Student: The target is an MD-2-related lipid-recognition protein from Mirini, or possibly one domain of it: MASYALLLPCLIAVVFASRSTSGEPIKFDNCGDTEAPRCDITNVKIDPCPEAATDEPCKIKRGNSATLTYNFTPRWAPGSGELKTRAYWASVLDLPFLGMDTDVCKYATCPIVKDQQNFYNFTLEIEKRYPAQRYNIKFRIWEDEAEPKKECCIVFKLKLT

The starting design is a 90-residue minibinder: QTKIEKEIEENAKLLRDAYRKNFSPEEREEFKKEFIKENAGENFTEEELEEFFEALDTGEFTKEQKEQAPELFLLFLKFMEKMVKIKKKQ

What is the site like?

Tutor: Every structure and every gain, loss or tie we discuss is computed, not measured. The site centres on a largely hydrophobic stretch of target strand and loop, including Trp89, Val92, Leu93, Leu95, Pro96 and Leu98. Nearby are the target's Arg86 and a second segment running from Arg129 to Tyr135.

The binder meets this with two helices. Helix 1 brings Asn11, Leu14 and Leu15 against the target's Leu95 and Pro96. Helix 4 supplies Phe73, Leu74, Leu77, Met80 and Val84. Each substitution is made in the best design so far, the incumbent, and compared with it.

Student: Is the E71G variant predicted to bind the target worse?

Tutor: No, about equally. The binder's Glu71, on helix 4, lies against the target's Arg129 and forms a salt bridge with it. Glycine leaves almost no contact there, while the binder's Leu14 and Ala18 pick up the target's Leu95 and Leu93. Either the salt bridge is worth little or those gains offset it. The starting design stays.

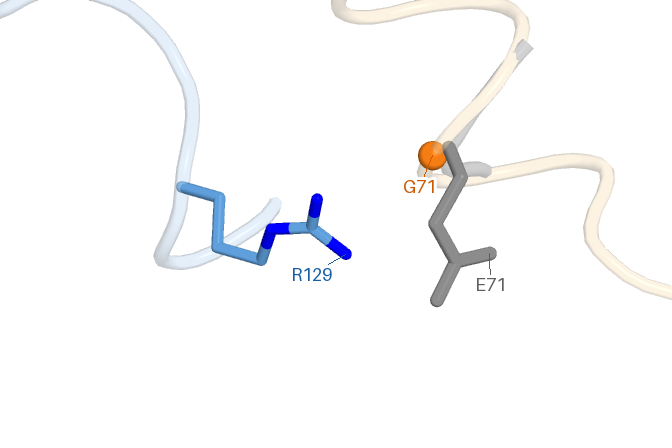
E71G beside the target's Arg129, with the old side chain in gray, the new residue in orange and the target in blue, as in all the close-ups. The close-ups each come from a single predicted structure, whose polar contacts are dashed; the text counts only contacts that most of the models share.

Student: Does L77Q bind more tightly than the incumbent in the model?

Tutor: No, predicted binding is far weaker. Leu77, on helix 4, rests against the target's Trp89 and Tyr130. With glutamine, the model finds no reliable placement for the binder, so there are no new contacts to read. A polar amide is probably a poor substitute for leucine against those aromatic rings.

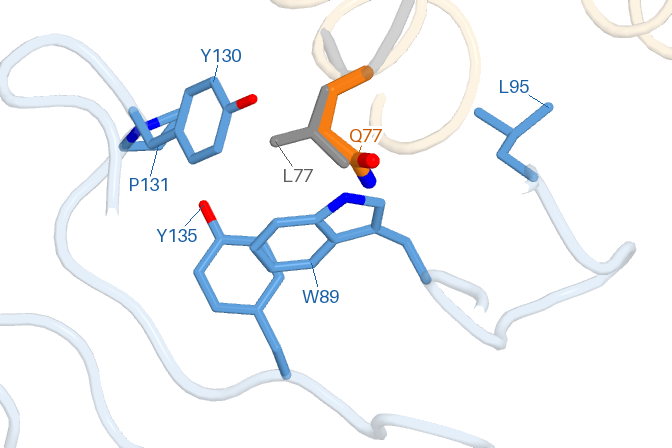
L77Q laid onto the earlier design's pose, with the target's Trp89, Leu95, Tyr130, Pro131 and Tyr135.

Student: Is E10L worth pursuing for binding?

Tutor: No, it is predicted to bind much worse. Glu10, on helix 1, forms a salt bridge with the target's Arg86. Leucine touches the target's Pro96 instead, and the binder's Glu81 gains a hydrogen bond to the target's Gln133. Apparently neither makes up for taking away the arginine's acidic partner.

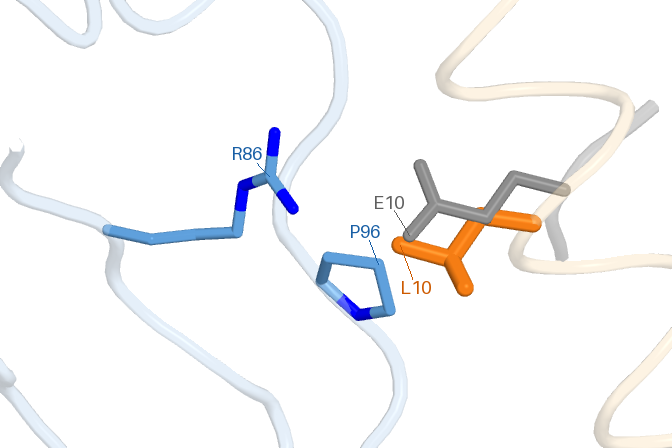
E10L with the target's Arg86 and Pro96.

Student: After E71N, does the modelled binder hold the target more or less avidly?

Tutor: More avidly, it seems. Asparagine replaces the salt bridge to the target's Arg129 with a hydrogen bond. Since glycine is also tolerated, a negative charge looks unnecessary here. A short, neutral amide may engage the arginine at a lower cost in lost water and side-chain freedom than glutamate. This variant becomes the incumbent.

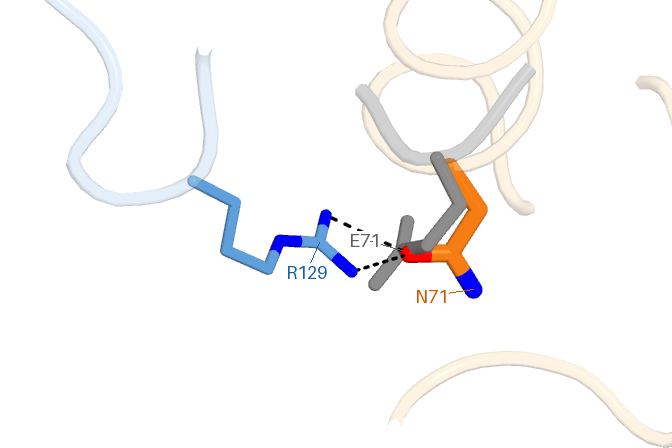
E71N beside the target's Arg129.

Student: Is N71R expected to outperform it at binding?

Tutor: No, it underperforms badly in the prediction. The hydrogen bond gives way to a positive charge close to the target's Arg129, and repulsion is the likely problem. Other contacts rearrange too. The binder's Leu74 moves from the target's Arg129 to Pro131, and its Pro70 reaches the target's Glu127. Its Leu14 and Glu81 lose the target's Pro96 and Gln133, respectively. Asn71 stays.

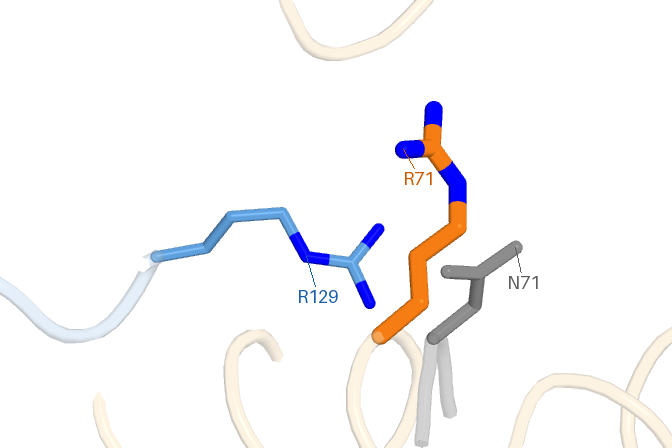
N71R beside the target's Arg129.

Student: Choose one label for the predicted effect of M80L: beneficial, detrimental or neutral.

Tutor: Beneficial. In the incumbent, Met80 on helix 4 touches the target's Trp89, Ser91, Leu93 and Leu95. Leucine keeps all but Trp89, so extra contact does not explain the gain. Its branched, less flexible side chain may simply settle onto this hydrophobic patch more readily. The incumbent is now E71N+M80L.

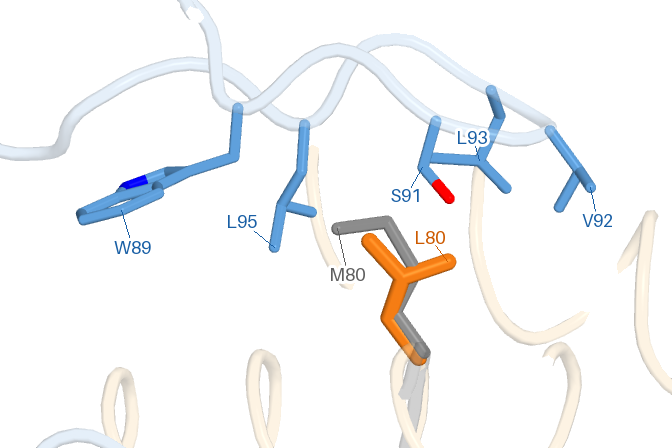
M80L with the target's Trp89, Ser91, Val92, Leu93 and Leu95.

Student: Should we expect L14Y to bind worse?

Tutor: Yes, far worse by the prediction. Leu14, on helix 1, sits against the target's Pro96, and with tyrosine the model cannot settle on a trustworthy complex. The larger ring and its hydroxyl may not fit the space leucine fills, though without a dependable structure that remains a guess. Leu14 is kept.

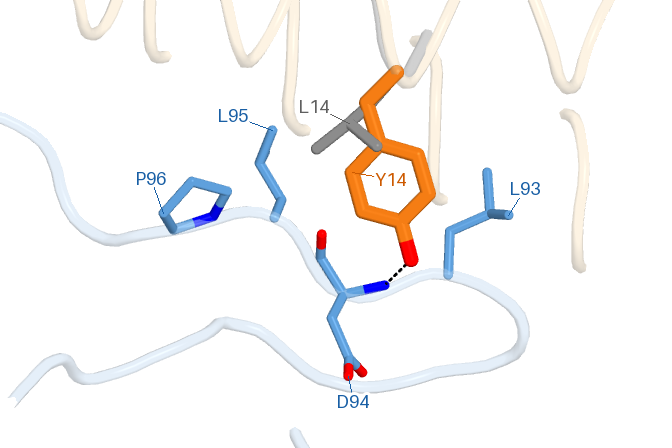
L14Y with the target's Leu93, Asp94, Leu95 and Pro96.

Student: Does A40K give tighter computed binding than the incumbent?

Tutor: Yes, it is predicted to bind more tightly. Position 40 lies in a binder loop, and neither alanine nor lysine makes lasting contact with the target. The binder does shift on the site, however. Its Ile4 and Ile8 now meet the target's Gly99 and Leu98, and the backbone of its Glu67 hydrogen-bonds to the target's Arg129.

In exchange, the binder's Phe73 leaves the target's Trp89, Asn71 loses its earlier hydrogen bond to Arg129, and Glu10 loses its salt bridge to Arg86. The effect looks indirect, and the contacts do not show how lysine causes it. E71N+M80L+A40K becomes the incumbent.

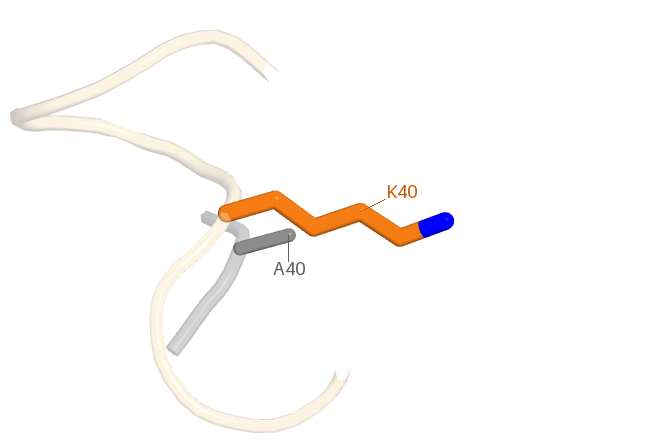
A40K, with the old binder laid onto the new pose and no target residue close enough to be drawn.

Student: Do the predictions make L77Y worth pursuing?

Tutor: Not for binding, which is essentially unchanged. In the shifted pose, Leu77 contacts the target's Trp89, Ser91, Leu93 and Leu95. Tyrosine keeps these, adds Val92, and hydrogen-bonds to the backbone of Trp89, Ser91 and Leu93. Elsewhere there are trades: the binder's Ile4 moves from the target's Gly99 to Leu98, and its Asn43 meets Arg129 as Glu67 and Pro70 let go.

Taken with the glutamine result in the starting design, this suggests that position 77 needs a substantial hydrophobic surface, which can carry a hydroxyl. Leu77 stays.

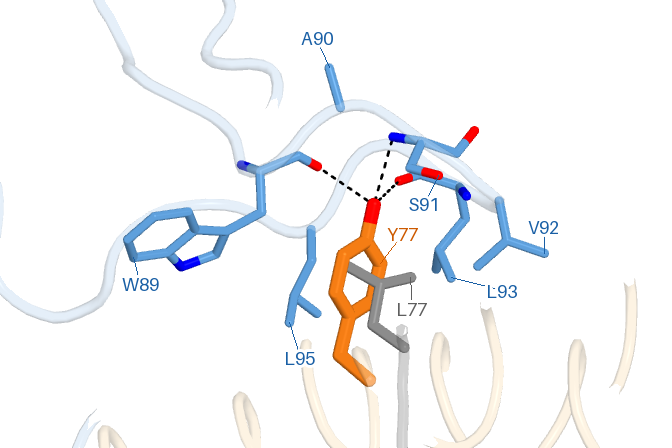
L77Y with the target's Trp89, Ala90, Ser91, Val92, Leu93 and Leu95.

Student: After V84W, is modelled binding more or less avid?

Tutor: Apparently neither. Val84, late in helix 4, touches the target's Val92, and the much larger tryptophan finds no further partner. The binder's Glu81 gains a hydrogen bond to the target's Ser91. This is probably an edge of the interface, where bulk is accommodated but adds little. Valine remains.

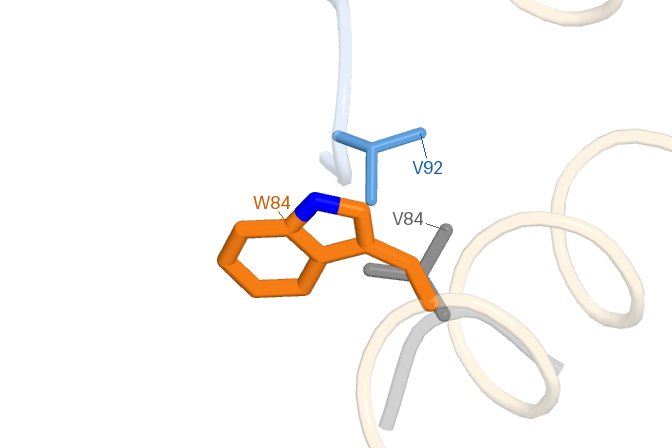
V84W beside the target's Val92.

Student: Does K78R outperform the incumbent in predicted binding?

Tutor: No, they perform alike. Lys78, on helix 4, lies along the target's Gln133 and hydrogen-bonds to the backbone of Arg134. Arginine keeps the first contact and loses the second, while the binder's Glu81 again bonds to the target's Ser91. The lysine's hydrogen bond seems replaceable, but nothing favors replacing it.

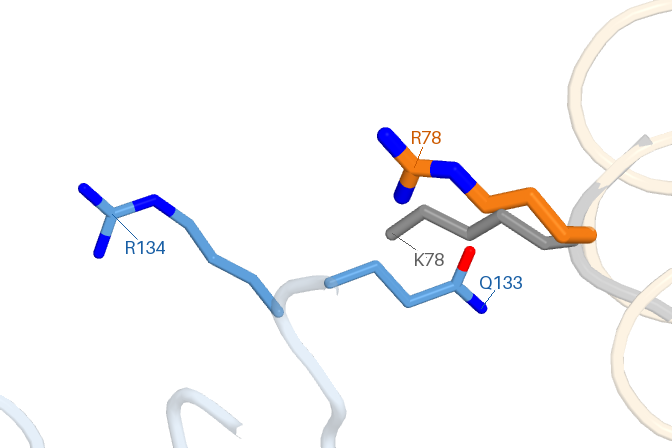
K78R with the target's Gln133 and Arg134.

Student: Which label does the model give L15M: beneficial, detrimental or neutral?

Tutor: Neutral. Leu15, on helix 1, rests on the target's Leu95, and methionine does the same. Either hydrophobic side chain seems adequate, so the incumbent stands.

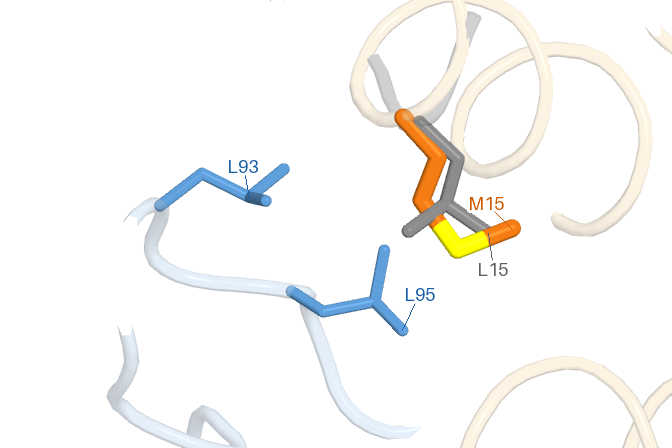
L15M with the target's Leu93 and Leu95.

Student: Is E81Q expected to bind worse?

Tutor: No, about equally. Glu81, on helix 4, touches the target's Val92. Glutamine turns to the neighboring Ser91, contacting it and forming a hydrogen bond. Neither the charge nor the exact partner appears to matter much, and glutamate stays.

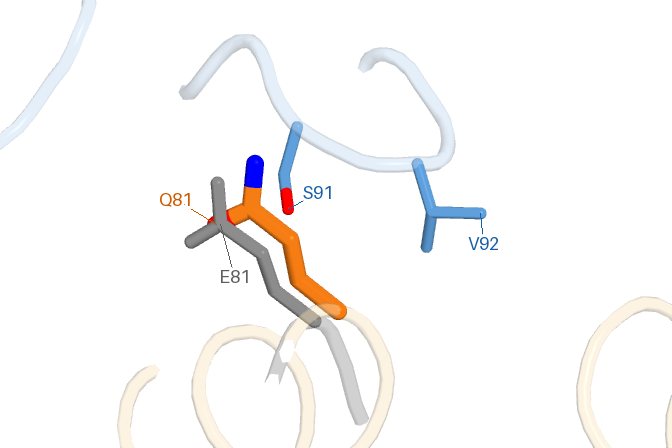
E81Q with the target's Ser91 and Val92.

Student: Is K78N predicted to bind more tightly than the incumbent?

Tutor: No, binding is essentially unchanged. Asparagine gives up the bond to the target's Arg134 backbone, but touches and hydrogen-bonds to both Gln133 and Tyr135. The binder's Ile4, Leu14 and Asn43 gain contacts with the target's Leu98, Leu93 and Arg129, while the links from Ile4 to Gly99 and from Glu67 and Pro70 to Arg129 disappear. The new bonds bring no net advantage, so lysine remains.

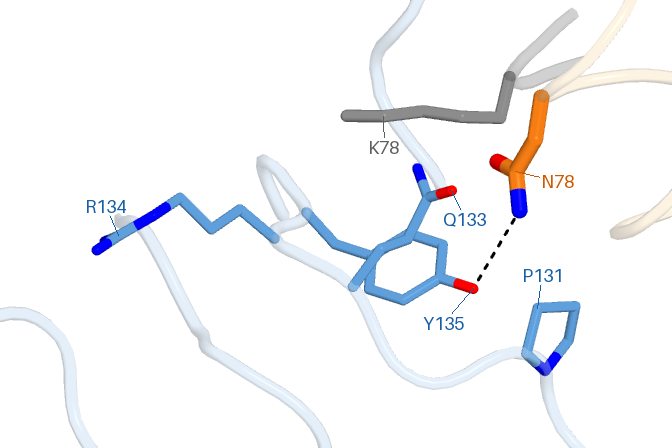
K78N with the target's Pro131, Gln133, Arg134 and Tyr135.

Student: Is K78Q worth pursuing?

Tutor: Not for binding; the prediction is level with the incumbent. Glutamine reproduces lysine's contact with the target's Gln133 and its hydrogen bond to the Arg134 backbone. The binder's Glu81 also bonds to the target's Ser91. With arginine, asparagine and glutamine all matching lysine, position 78 appears to accept varied polar side chains, charged or not.

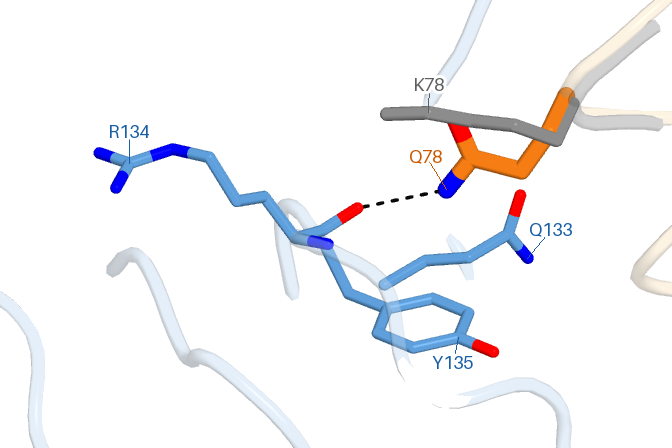
K78Q with the target's Gln133, Arg134 and Tyr135.

Student: After E67W, does the model show more or less avid binding?

Tutor: Apparently neither; it looks unchanged. Glu67, on helix 4, hydrogen-bonds to the target's Arg129 through its own backbone, so tryptophan can keep that bond. The ring also lies against the arginine, but the binder's Ile4 loses the target's Gly99. These may cancel, and the substitution is not carried forward.

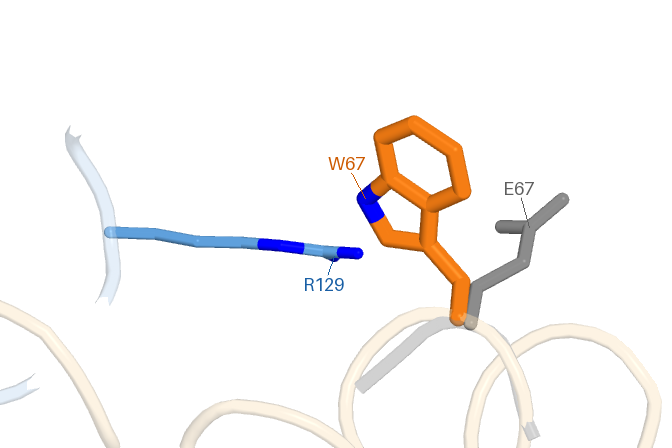
E67W beside the target's Arg129.

Student: Which design comes out best overall?

Tutor: A40K+E71N+M80L, with a confidently modelled interface and far better predicted binding than the start: QTKIEKEIEENAKLLRDAYRKNFSPEEREEFKKEFIKENKGENFTEEELEEFFEALDTGEFTKEQKEQAPNLFLLFLKFLEKMVKIKKKQ

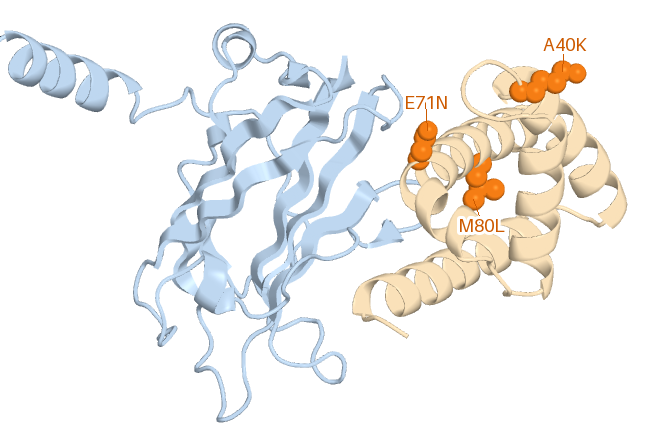
The whole final complex, with the target in pale blue, the binder in pale orange and the side chains that differ from the start as orange spheres.

Student: What does this target want from a binder?

Tutor: The predictions favor hydrophobic cover from both helices. On helix 4, Leu77 spans the target's Trp89, Ser91, Leu93 and Leu95, and Leu74 meets Trp89, Tyr130, Pro131 and Tyr135. Position 80 does better with leucine than methionine, and in the final pose it joins Val84 against the target's Val92. On helix 1, Leu14 covers the target's Pro96, leucine or methionine at 15 covers Leu95, and Ile4 and Ile8 reach Gly99 and Leu98.

Around that core, they favor a small neutral amide at binder position 71, which ends up bonded to the backbone of the target's Arg129. They also appear to favor an acidic partner for the target's Arg86, supplied by Glu10 at the start and Glu7 at the end. Lysine at 40 helps without steadily touching the target.

They disfavor arginine at 71, glutamine at 77, tyrosine at 14 and, at least in the starting pose, leucine at 10. Positions 67, 78, 81 and 84 tolerate the changes tried, but extra bulk or hydrogen bonds there bring no predicted gain.